User: The target is an Asp23/Gls24 family protein from Pseudonocardiaceae.

Target sequence: MTAGATPDDPGLLAEAIANEVLGHPAVVRLDGGAFGALATHLPGRKVAGVRVTELGEPVEIGVVLRLTGSLPAVTGDLRTRVRAIAGDVPVHVEVTDVDTGEVPSEVDGTAPGTPEQPGKRVG

Starting antibody Fv, numbered sequentially along each chain: VH: QVQLQQSGPRLVRPSQTLSLTCAISGDSKIFLVSIWSWIRQSPSRGLEWLGRTEVLAPSLNDYAVSVKSRITVNPDTSRNQFTLQLNSVTPEDTALYYCARHPNLERGNYFAYWGQGTLVTVSS VL: QSALTQPASVSGSPGQSITISCTGTSSDITGYDAVSWYQQHPDKAPKVLLYDVSKRPSGVSSRFSGSKSGNTASLTISGLQAEDQADYHCSSSDGFGIYVFGGGTKLTVL

Predicted structure:
């Protein structure tokens, strides 16, 4: 059995899921939510934006998406890809933000939005 | 550090199957969690992504439309390798073939790790 | 038949700036901010210069910058140097997870 991953290592699943999700062209970044609560913790690091607890339990992902078409179609595609890794389990997709590409109506350059920390967004 | 080492024939006759292998050295966990691609380059076509595979989700294997009917990419976990098979080759398949690690979380959305390249000539 | 069109060649003199364009023939390919640029010297694998339109990986000179407007991405090389003579490739990912490369641009430094 090559699909459904190594059942005894949620960390490997979380890393594989993160790589697949981040590779989707509609995904700007993974997002662990407030205080990084949506994550899988590994020795010495974490996978932000992907939560895998135990085999057979629901998988959660948090993403910032580009507005490139139908958001339901994108989230459906993401669930399909995640299930190809995690097996036949529920997949919850939290869309934490949508990048519309619109020019901000506010042009004041002072303190443009707090930059996200690079390690949390990627990792 | 991840290293990708390619092997395979450099000359293949038309109508035969081109088979190439890419061996991954280093941490075997990286092989399991990563997505692996084949990319080729020719003077007439430039760089051309051919397909991808991943150990944990073989149903997500995907291939470029131009070769989709003739290509298979498969991992071999016992040897930390993945392969390219391209059937029914023609001289148009003459190219420098690279294996590469698909973009990943640590490096961003670009191909950072490449094999050394294998020049394959398809000639009668 | 490439979905990304680049000029076949460009040239410049040391110290000048040049720009290489990469134009999509389909908006679903270039509608994402997932454009990357690679530099390739002879007998070497491509090396990334920019990803996500304008981001530079660690170790890439700030002389390389990128932008995108509509279906066209641009790589700008300022302060041209002899070692910048190489082939340059753009790439993008379509909305269906397929990677596409442009045909490549040969930069000659005069």
């Amino acid at each position: 059995m090559t699909a459904g991953a190594t059942p005894d290592d949620p960390g490997l699943l979380a890393e594989a899921i993160a790589n697949e999700v981040l590779g989707h062209p509609a995904v700007v970044r993974l997002d662990g939510g407030a205080f990084g609560a949506l994550a899988t913790h590994l020795p010495g690091r974490k996978v932000a934006g992907v939560r895998v607890t135990e085999l057979g339990e629901p998988v959660e992902i948090g993403v910032v998406l580009r507005l490139t078409g139908s958001l339901p179609a994108v989230t459906g595609d993401l669930r399909t890809r995640v299930r190809a890794i995690a097996g036949d389990v529920p997949v919850h997709v939290e869309v934490t933000d949508v990048d519309t590409g619109e020019v901000p109506s506010e042009v004041d350059g002072t303190a443009p939005g707090t930059p996200e920390q690079p390690g949390k967004r990627v990792g | 550090q991840v290293q990708l080492q390619q092997s395979g024939p450099r000359l293949v006759r038309p109508s035969q199957t081109l088979s190439l292998t890419c061996a991954i050295s280093g941490d075997s966990k990286i092989f399991l969690v990563s997505i692996w691609s084949w990319i080729r380059q020719s003077p007439s076509r430039g760089l051309e992504w051919l397909g991808r595979t991943e150990v944990l989700a073989p149903s997500l294997n995907d291939y470029a439309v131009s070769v989709k009917s003739r290509i298979t990419v498969n991992p071999d976990t016992s040897r930390n390798q993945f392969t390219l098979q391209l059937n029914s080759v023609t001289p148009e398949d003459t190219a420098l073939y690279y294996c590469a690690r698909h973009p990943n979380l640590e490096r961003g959305n670009y191909f950072a790790y490449w094999g050394q390249g294998t020049l394959v000539t398809v000639s009668s | 038949q490439s979905a990304l069109t680049q000029p076949a060649s460009v040239s410049g003199s040391p110290g000048q700036s040049i720009t290489i364009s990469c134009t999509g023939t389909s908006s679903d390919i270039t509608g994402y901010d997932a454009v990357s640029w690679y530099q390739q010297h002879p007998d070497k694998a491509p090396k990334v210069l920019l990803y996500d339109v304008s981001k530079r990986p660690s170790g890439v000179s700030s002389r390389f910058s990128g932008s995108k407007s509509g279906n066209t991405a641009s790589l700008t090389i300022s302060g041209l140097q002899a070692e910048d003579q190489a082939d340059y490739h753009c790439s993008s990912s379509d909305g269906f997870g397929i990677y596409v490369f442009g045909g490549g641009t040969k930069l000659t430094v005069l």

Reply: Every structure and binding effect described here is a computational prediction, not a measurement.

User: In the first step, can the heavy-chain A57S variant out-bind the starting design?

Reply: No, it is predicted to fall far short. Heavy-chain Ala57, in CDR-H2, rests against target Ala84 and Ile85, while the serine variant has no reliable bound structure. A hydroxyl probably suits this nonpolar patch poorly. The starting design remains the parent sequence, on which the next replacement is made.

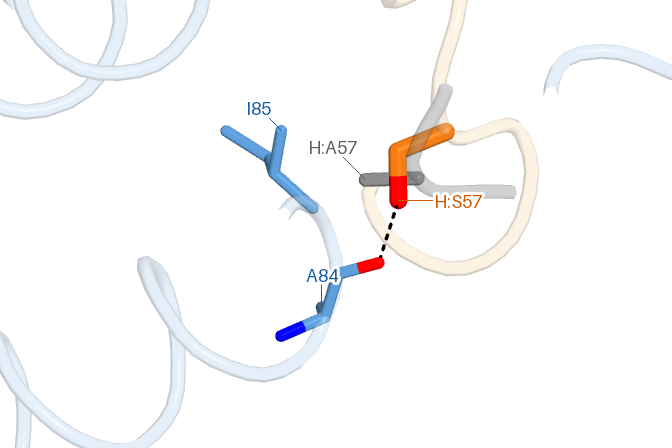
Heavy-chain A57S beside target Ala84 and Ile85, with the old side chain gray, the new one orange and target residues blue. These views use one predicted model apiece and draw its polar contacts as dashes; the text follows the consensus of the predictions, so the two can differ.

User: Is heavy-chain L60F an upgrade or a downgrade for binding?

Reply: A large predicted downgrade. Heavy-chain Leu60, also in CDR-H2, lies against target Glu20, Arg81 and Ala84. With phenylalanine, the antibody cannot be placed with confidence. The flat ring may fit these helical residues less well than branched leucine does.

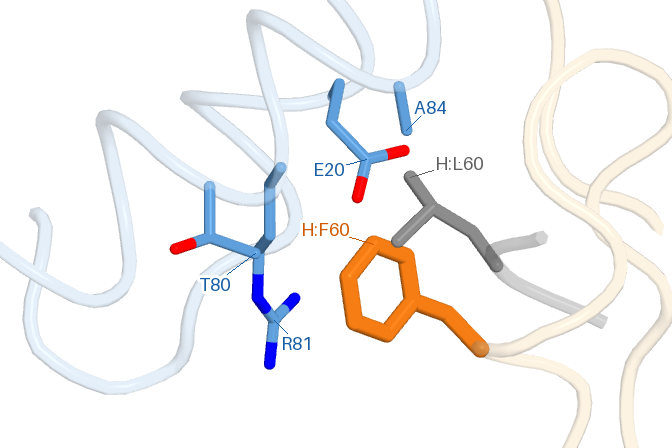
Heavy-chain L60F with target Glu20, Thr80, Arg81 and Ala84.

User: Quick question: does heavy-chain L60H with light-chain G95K make it bind better?

Reply: No, it is expected to bind far worse. In the parent sequence, heavy-chain Leu60 supplies packing, while light-chain Gly95 in CDR-L3 only grazes target His24 and Pro25. The variant yields no dependable complex, and this step cannot separate the two replacements.

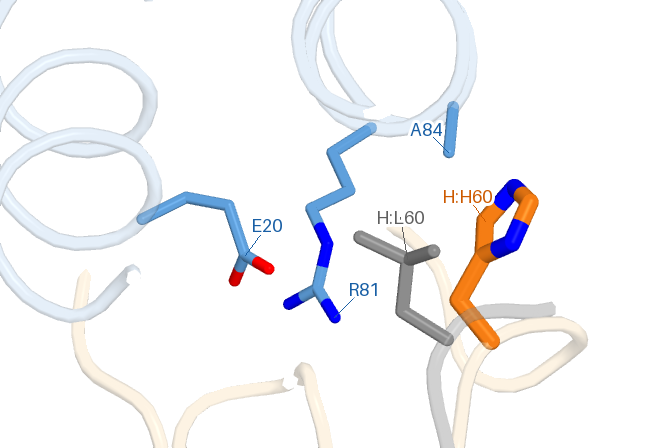
Heavy-chain L60H overlaid on the parent pose, with target Glu20, Arg81 and Ala84.

User: Can you tell me whether light-chain T30G/D94E improves or worsens binding?

Reply: It greatly improves predicted binding, and both replacements join the parent sequence. In CDR-L1, Thr30 has no stable contact and Gly30 just brushes target Arg66. In CDR-L3, Glu94 loses Asp94's faint touch on target Pro25.

The larger changes are nearby. Target Arg66 gains a hydrogen bond from the light-chain Gly31 backbone and a salt bridge with light-chain Asp33, although it also nears the like-charged light-chain Lys68. Glycine may let the loop settle around the arginine, but neither replacement is tested alone.

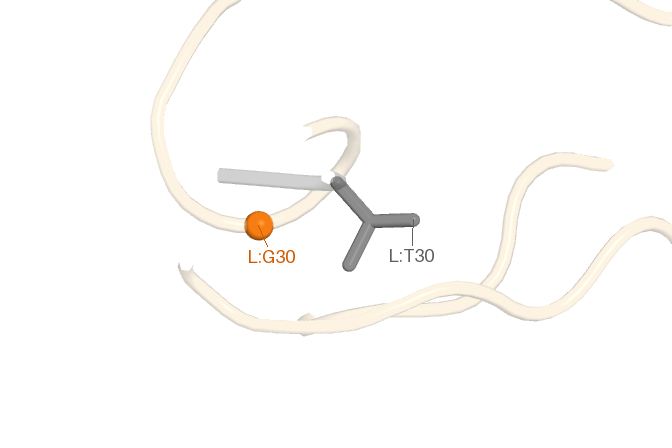
Light-chain T30G, with no target residue near enough to draw.

User: With heavy-chain L60H alone, would you call the result a stronger or weaker binder?

Reply: Much weaker, by prediction. Leucine's packing against target Glu20, Arg81 and Ala84 again gives way to an uncertain placement, so histidine is damaging by itself in this parent sequence. Its polar ring is plausibly a poor substitute for a hydrocarbon side chain.

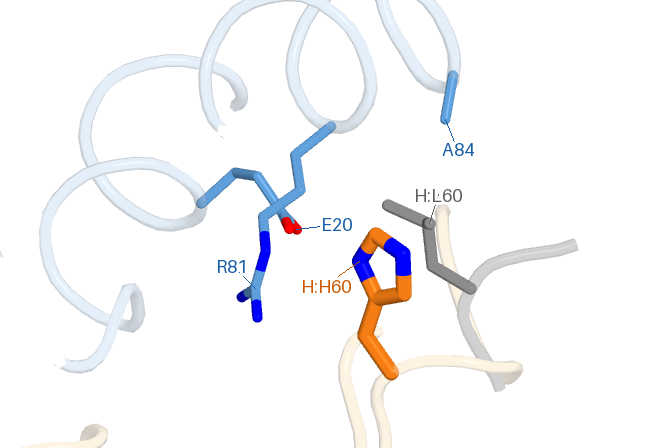
Heavy-chain L60H beside target Glu20, Arg81 and Ala84.

User: Can heavy-chain A57I with light-chain G95L out-bind the parent sequence?

Reply: No, its computed binding falls far short. Heavy-chain Ala57 sits against target Ala84 and Ile85, and light-chain Gly95 skims target Pro25. Enlarging both leaves no trustworthy complex. Together with the serine result, this suggests position 57 needs something both small and nonpolar, though the light-chain leucine could also be responsible.

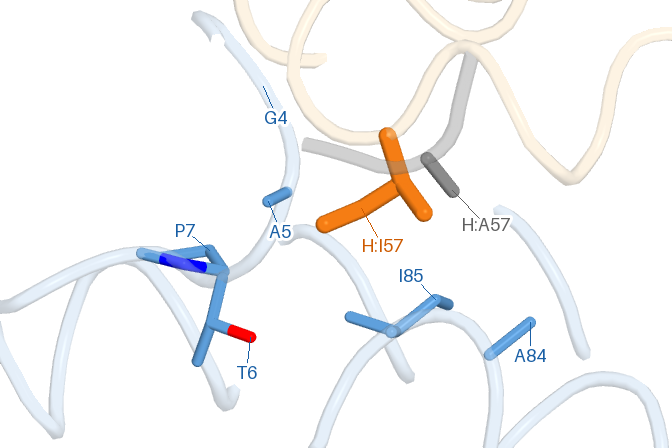
Heavy-chain A57I with target Gly4 through Pro7, Ala84 and Ile85.

User: Is light-chain K55W an upgrade or a downgrade?

Reply: A steep downgrade in modelled binding. Lys55, in CDR-L2, hardly reaches target Pro118, whereas tryptophan leans on target Pro115 and the antibody shifts. Light-chain Gly31 loses its hydrogen bond to target Arg66, and light-chain Tyr32 leaves target Ala26. The new contact seems to come at the expense of more useful ones.

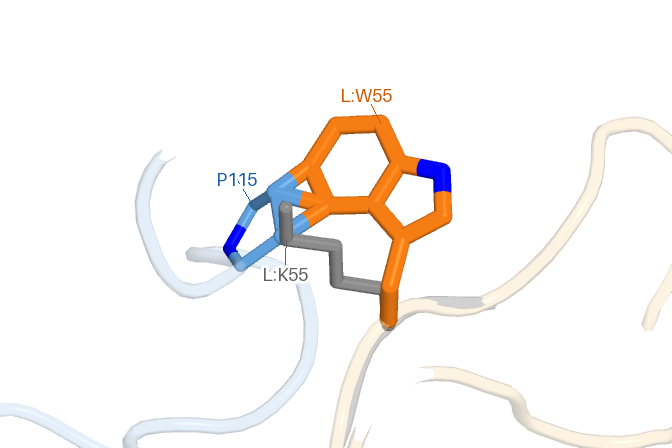
Light-chain K55W near target Pro115, with the parent overlaid on the variant's pose.

User: Does heavy-chain L60G/N104G make it bind better?

Reply: No, predicted binding is far worse. Glycine removes both the leucine side chain that meets target Glu20, Arg81 and Ala84 and a CDR-H3 asparagine that lightly touches target Asn19. No convincing bound arrangement emerges. Lost packing and looser loops are both plausible causes, and neither replacement can be singled out.

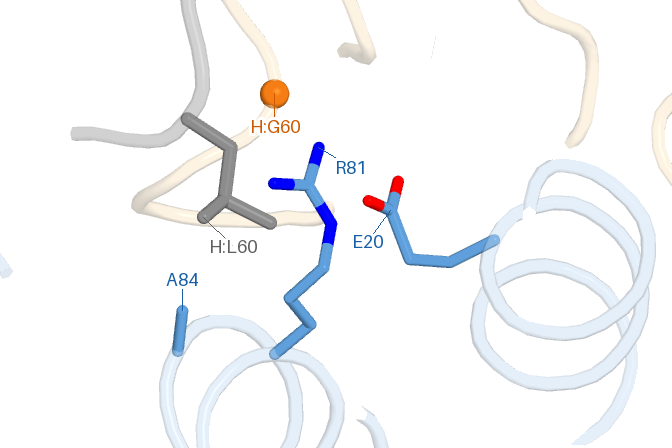
Heavy-chain L60G overlaid on the parent pose, with target Glu20, Arg81 and Ala84.

User: Does light-chain Y32S improve or worsen binding?

Reply: It sharply worsens predicted binding. Tyr32, in CDR-L1, covers target Pro25 and Ala26, but serine makes no lasting contact. Light-chain Ser93 also loses its hold on that proline. Aromatic rings pack well against proline, and serine is probably too short to reach.

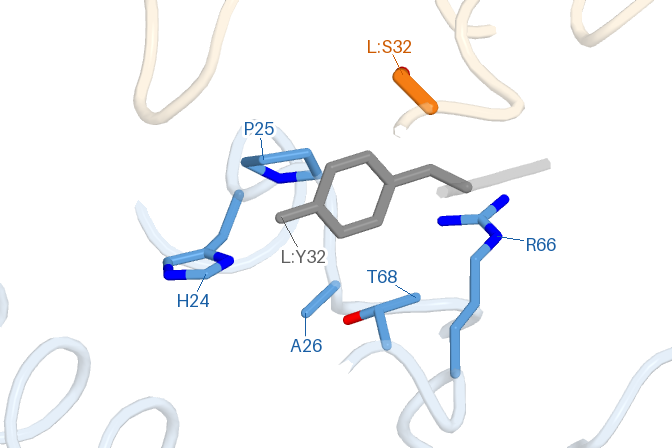
Light-chain Y32S with target His24, Pro25, Ala26, Arg66 and Thr68.

User: Would light-chain Y32R give a stronger or weaker binder?

Reply: Weaker in the prediction, though the drop is smaller than with serine. Arginine only grazes target Pro25, where tyrosine covers both Pro25 and Ala26. The antibody moves, and light-chain Ser93 again loses the proline. Length alone apparently cannot restore the packing.

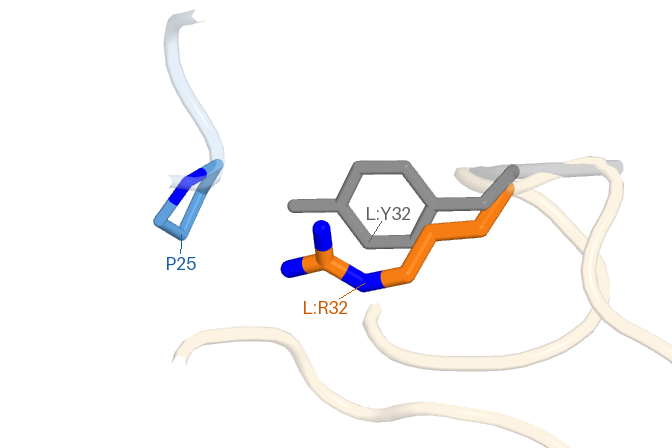
Light-chain Y32R near target Pro25, with the parent overlaid on the variant's pose.

User: Can heavy-chain E54T out-bind the parent sequence?

Reply: Yes, it is predicted to, and E54T is carried forward. Glu54, in CDR-H2, puts a negative charge close to target Glu20. Threonine instead donates a hydrogen bond to that glutamate and nestles against target Ile85. The gain likely comes from removing repulsion while offering a hydroxyl to the charged neighbor and a methyl group to the nonpolar one.

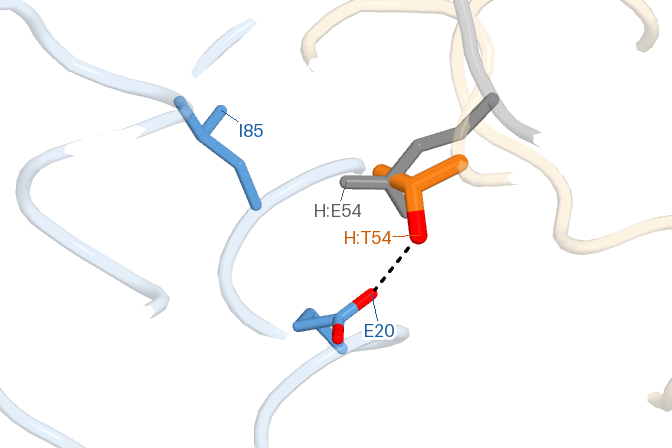
Heavy-chain E54T with target Glu20 and Ile85.

User: Is heavy-chain K29I an upgrade or a downgrade?

Reply: A large computed downgrade. Lys29, in CDR-H1, lies along target Leu12, while isoleucine finds no consistent contact. As the antibody shifts, heavy-chain Val33 loses its packing against target Leu12, Glu15 and Ala16, and heavy-chain Leu56 picks up the latter two. Lysine's long carbon chain may provide reach that isoleucine lacks.

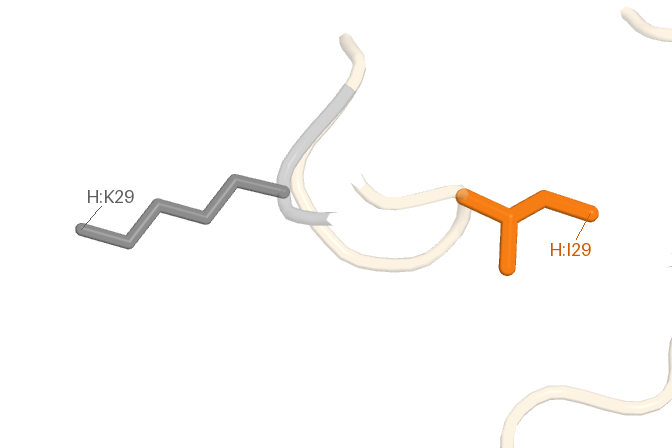
Heavy-chain K29I, with the parent overlaid on the variant's pose and no target residue near enough to draw.

User: Does light-chain S93V make it bind better?

Reply: No, expected binding stays about the same, so serine is kept. Either residue at this CDR-L3 position contacts target Pro25. Light-chain Phe96 gains that proline but loses target Glu20, heavy-chain Asn109 loses the proline, and light-chain Tyr32 loses target Ala26. The packing appears to be redistributed without net benefit.

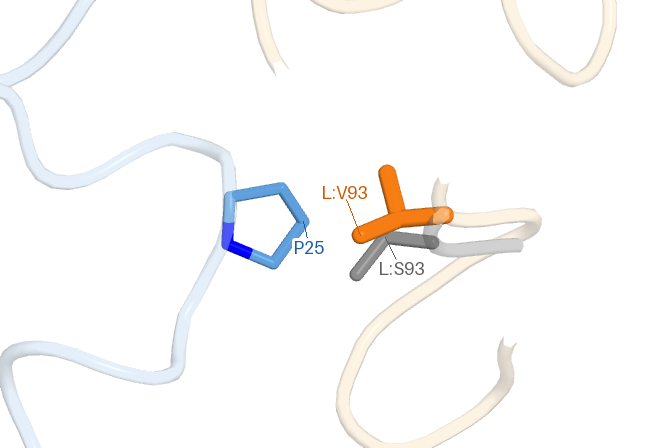
Light-chain S93V beside target Pro25.

User: Can you tell me whether light-chain Y32N/D33E improves or worsens binding?

Reply: Neither; the prediction looks neutral, and the parent sequence stays. Asn32 keeps tyrosine's contact with target Pro25 but not Ala26. Glu33 still lies against target Arg66, without aspartate's salt bridge. Heavy-chain Leu105 gains target Glu15, and heavy-chain Asn109 moves from target Pro25 to Gly23, which may compensate. In this pairing, at least, position 32 can do without a ring.

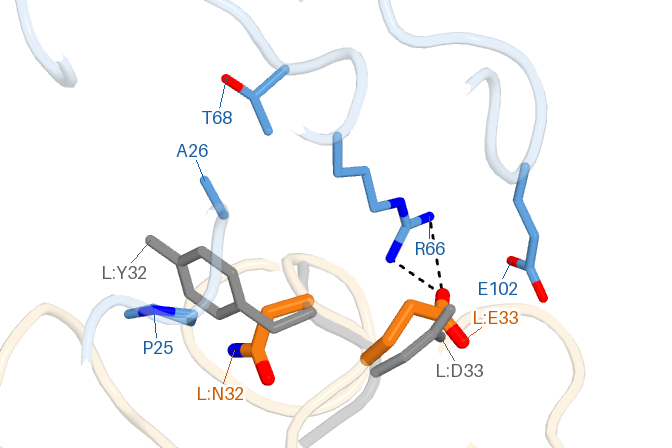
Light-chain Y32N/D33E with target Pro25, Ala26, Arg66, Thr68 and Glu102.

User: Would you call heavy-chain L56I/L60W a stronger or weaker binder?

Reply: Neither; it is modelled as comparable, and is not carried forward. In CDR-H2, Ile56 retains leucine's contact with target Pro7 and adds Ile85. Trp60 keeps target Arg81 and Ala84 but trades Glu20 and Ile85 for Thr80. Size alone therefore seems not to explain the earlier losses at position 60, although Ile56 or the changed parent sequence may help accommodate tryptophan.

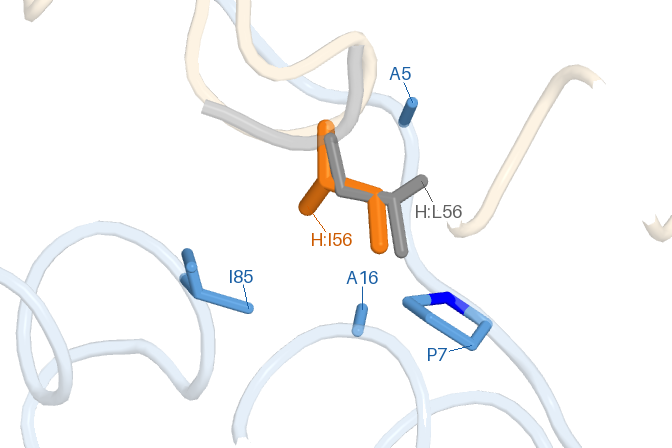
Heavy-chain L56I with target Ala5, Pro7, Ala16 and Ile85.

User: Can heavy-chain T54W out-bind the parent sequence?

Reply: No, it is predicted to fall short. Tryptophan keeps target Ile85 and adds Ala16, and heavy-chain Leu105 gains target Glu15, but threonine's hydrogen bond to target Glu20 disappears. That polar match seems worth more than the extra nonpolar surface.

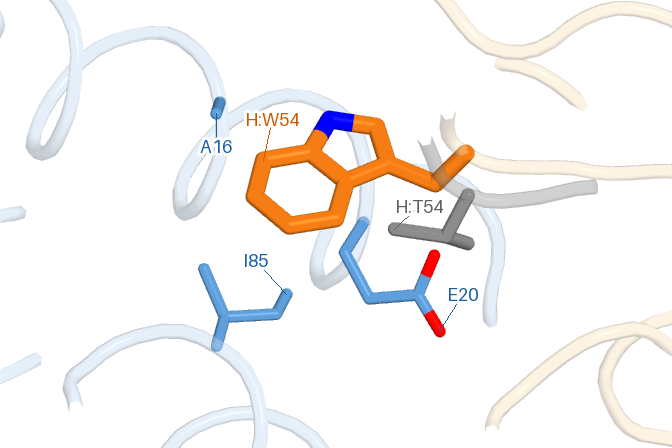
Heavy-chain T54W with target Ala16, Glu20 and Ile85.

User: Is heavy-chain S34D/R107G an upgrade or a downgrade?

Reply: A predicted downgrade. In CDR-H1, Asp34 turns serine's faint contact with target Asn19 into a hydrogen bond. In CDR-H3, however, Arg107 hydrogen-bonds to the backbone of target Pro25 and Val27 and rests on Val28, whereas glycine merely brushes target Leu22. Heavy-chain Gly108 also loses its backbone hydrogen bond with that leucine, and heavy-chain Asn109 slides from target Pro25 to Gly23. These losses probably outweigh the gain, though the replacements are only tested together.

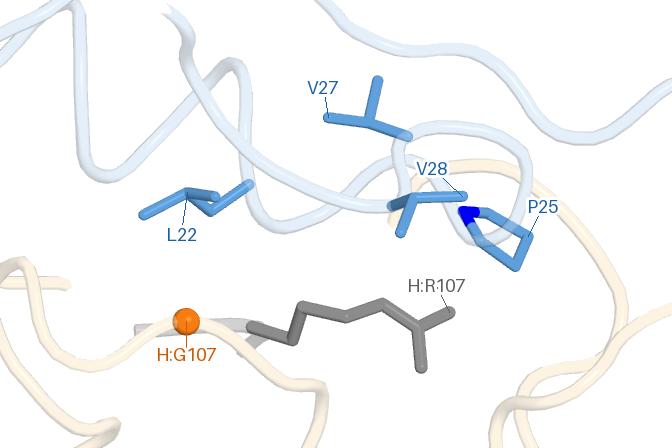
Heavy-chain R107G with target Leu22, Pro25, Val27 and Val28.

User: Which design comes out best overall?

Reply: The one carrying light-chain T30G/D94E and heavy-chain E54T. It is predicted to bind far better than the start, with a confidently modelled interface.

Its sequence: VH: QVQLQQSGPRLVRPSQTLSLTCAISGDSKIFLVSIWSWIRQSPSRGLEWLGRTTVLAPSLNDYAVSVKSRITVNPDTSRNQFTLQLNSVTPEDTALYYCARHPNLERGNYFAYWGQGTLVTVSS VL: QSALTQPASVSGSPGQSITISCTGTSSDIGGYDAVSWYQQHPDKAPKVLLYDVSKRPSGVSSRFSGSKSGNTASLTISGLQAEDQADYHCSSSEGFGIYVFGGGTKLTVL

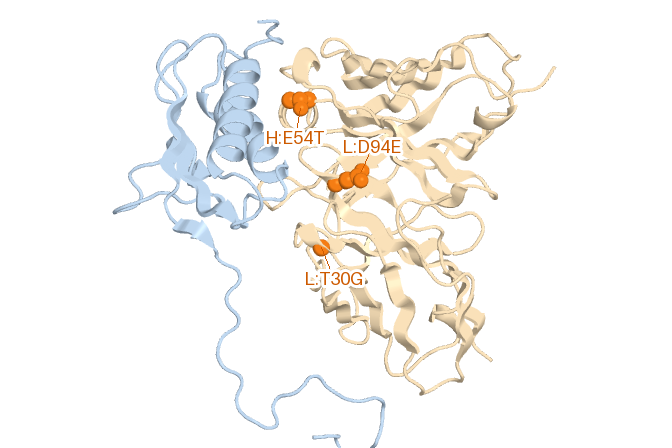
The whole final complex, with the target pale blue, the antibody pale orange and side chains that differ from the start as orange spheres.

User: What does this target want from a binder?

Reply: Along the target's helices, the predictions favor closely fitted heavy-chain packing: long Lys29 against target Leu12, Val33 against Leu12, Glu15 and Ala16, small nonpolar Ala57 against Ala84 and Ile85, and Leu60 alongside it. Target Glu20 is best served by a compact hydrogen-bond donor at heavy-chain 54. Heavy-chain Arg52 and Asp62 form salt bridges with target Glu20 and Arg81 respectively, and light-chain Phe96 touches both, though these binder positions are not varied.

Around target Pro25, the predictions favor keeping heavy-chain Arg107 with its hydrogen bonds to the target backbone, and a light-chain residue 32 that stays against the proline, as tyrosine does. They also favor the light-chain Gly30 and Glu94 pair, with which CDR-L1 engages target Arg66.

On the heavy chain, they argue against a negative charge or a bulky ring at 54, serine at 57, phenylalanine or histidine at 60, and isoleucine at 29. On the light chain, they disfavor serine or arginine at 32, and tryptophan at 55, which gains a peripheral contact while established ones are lost.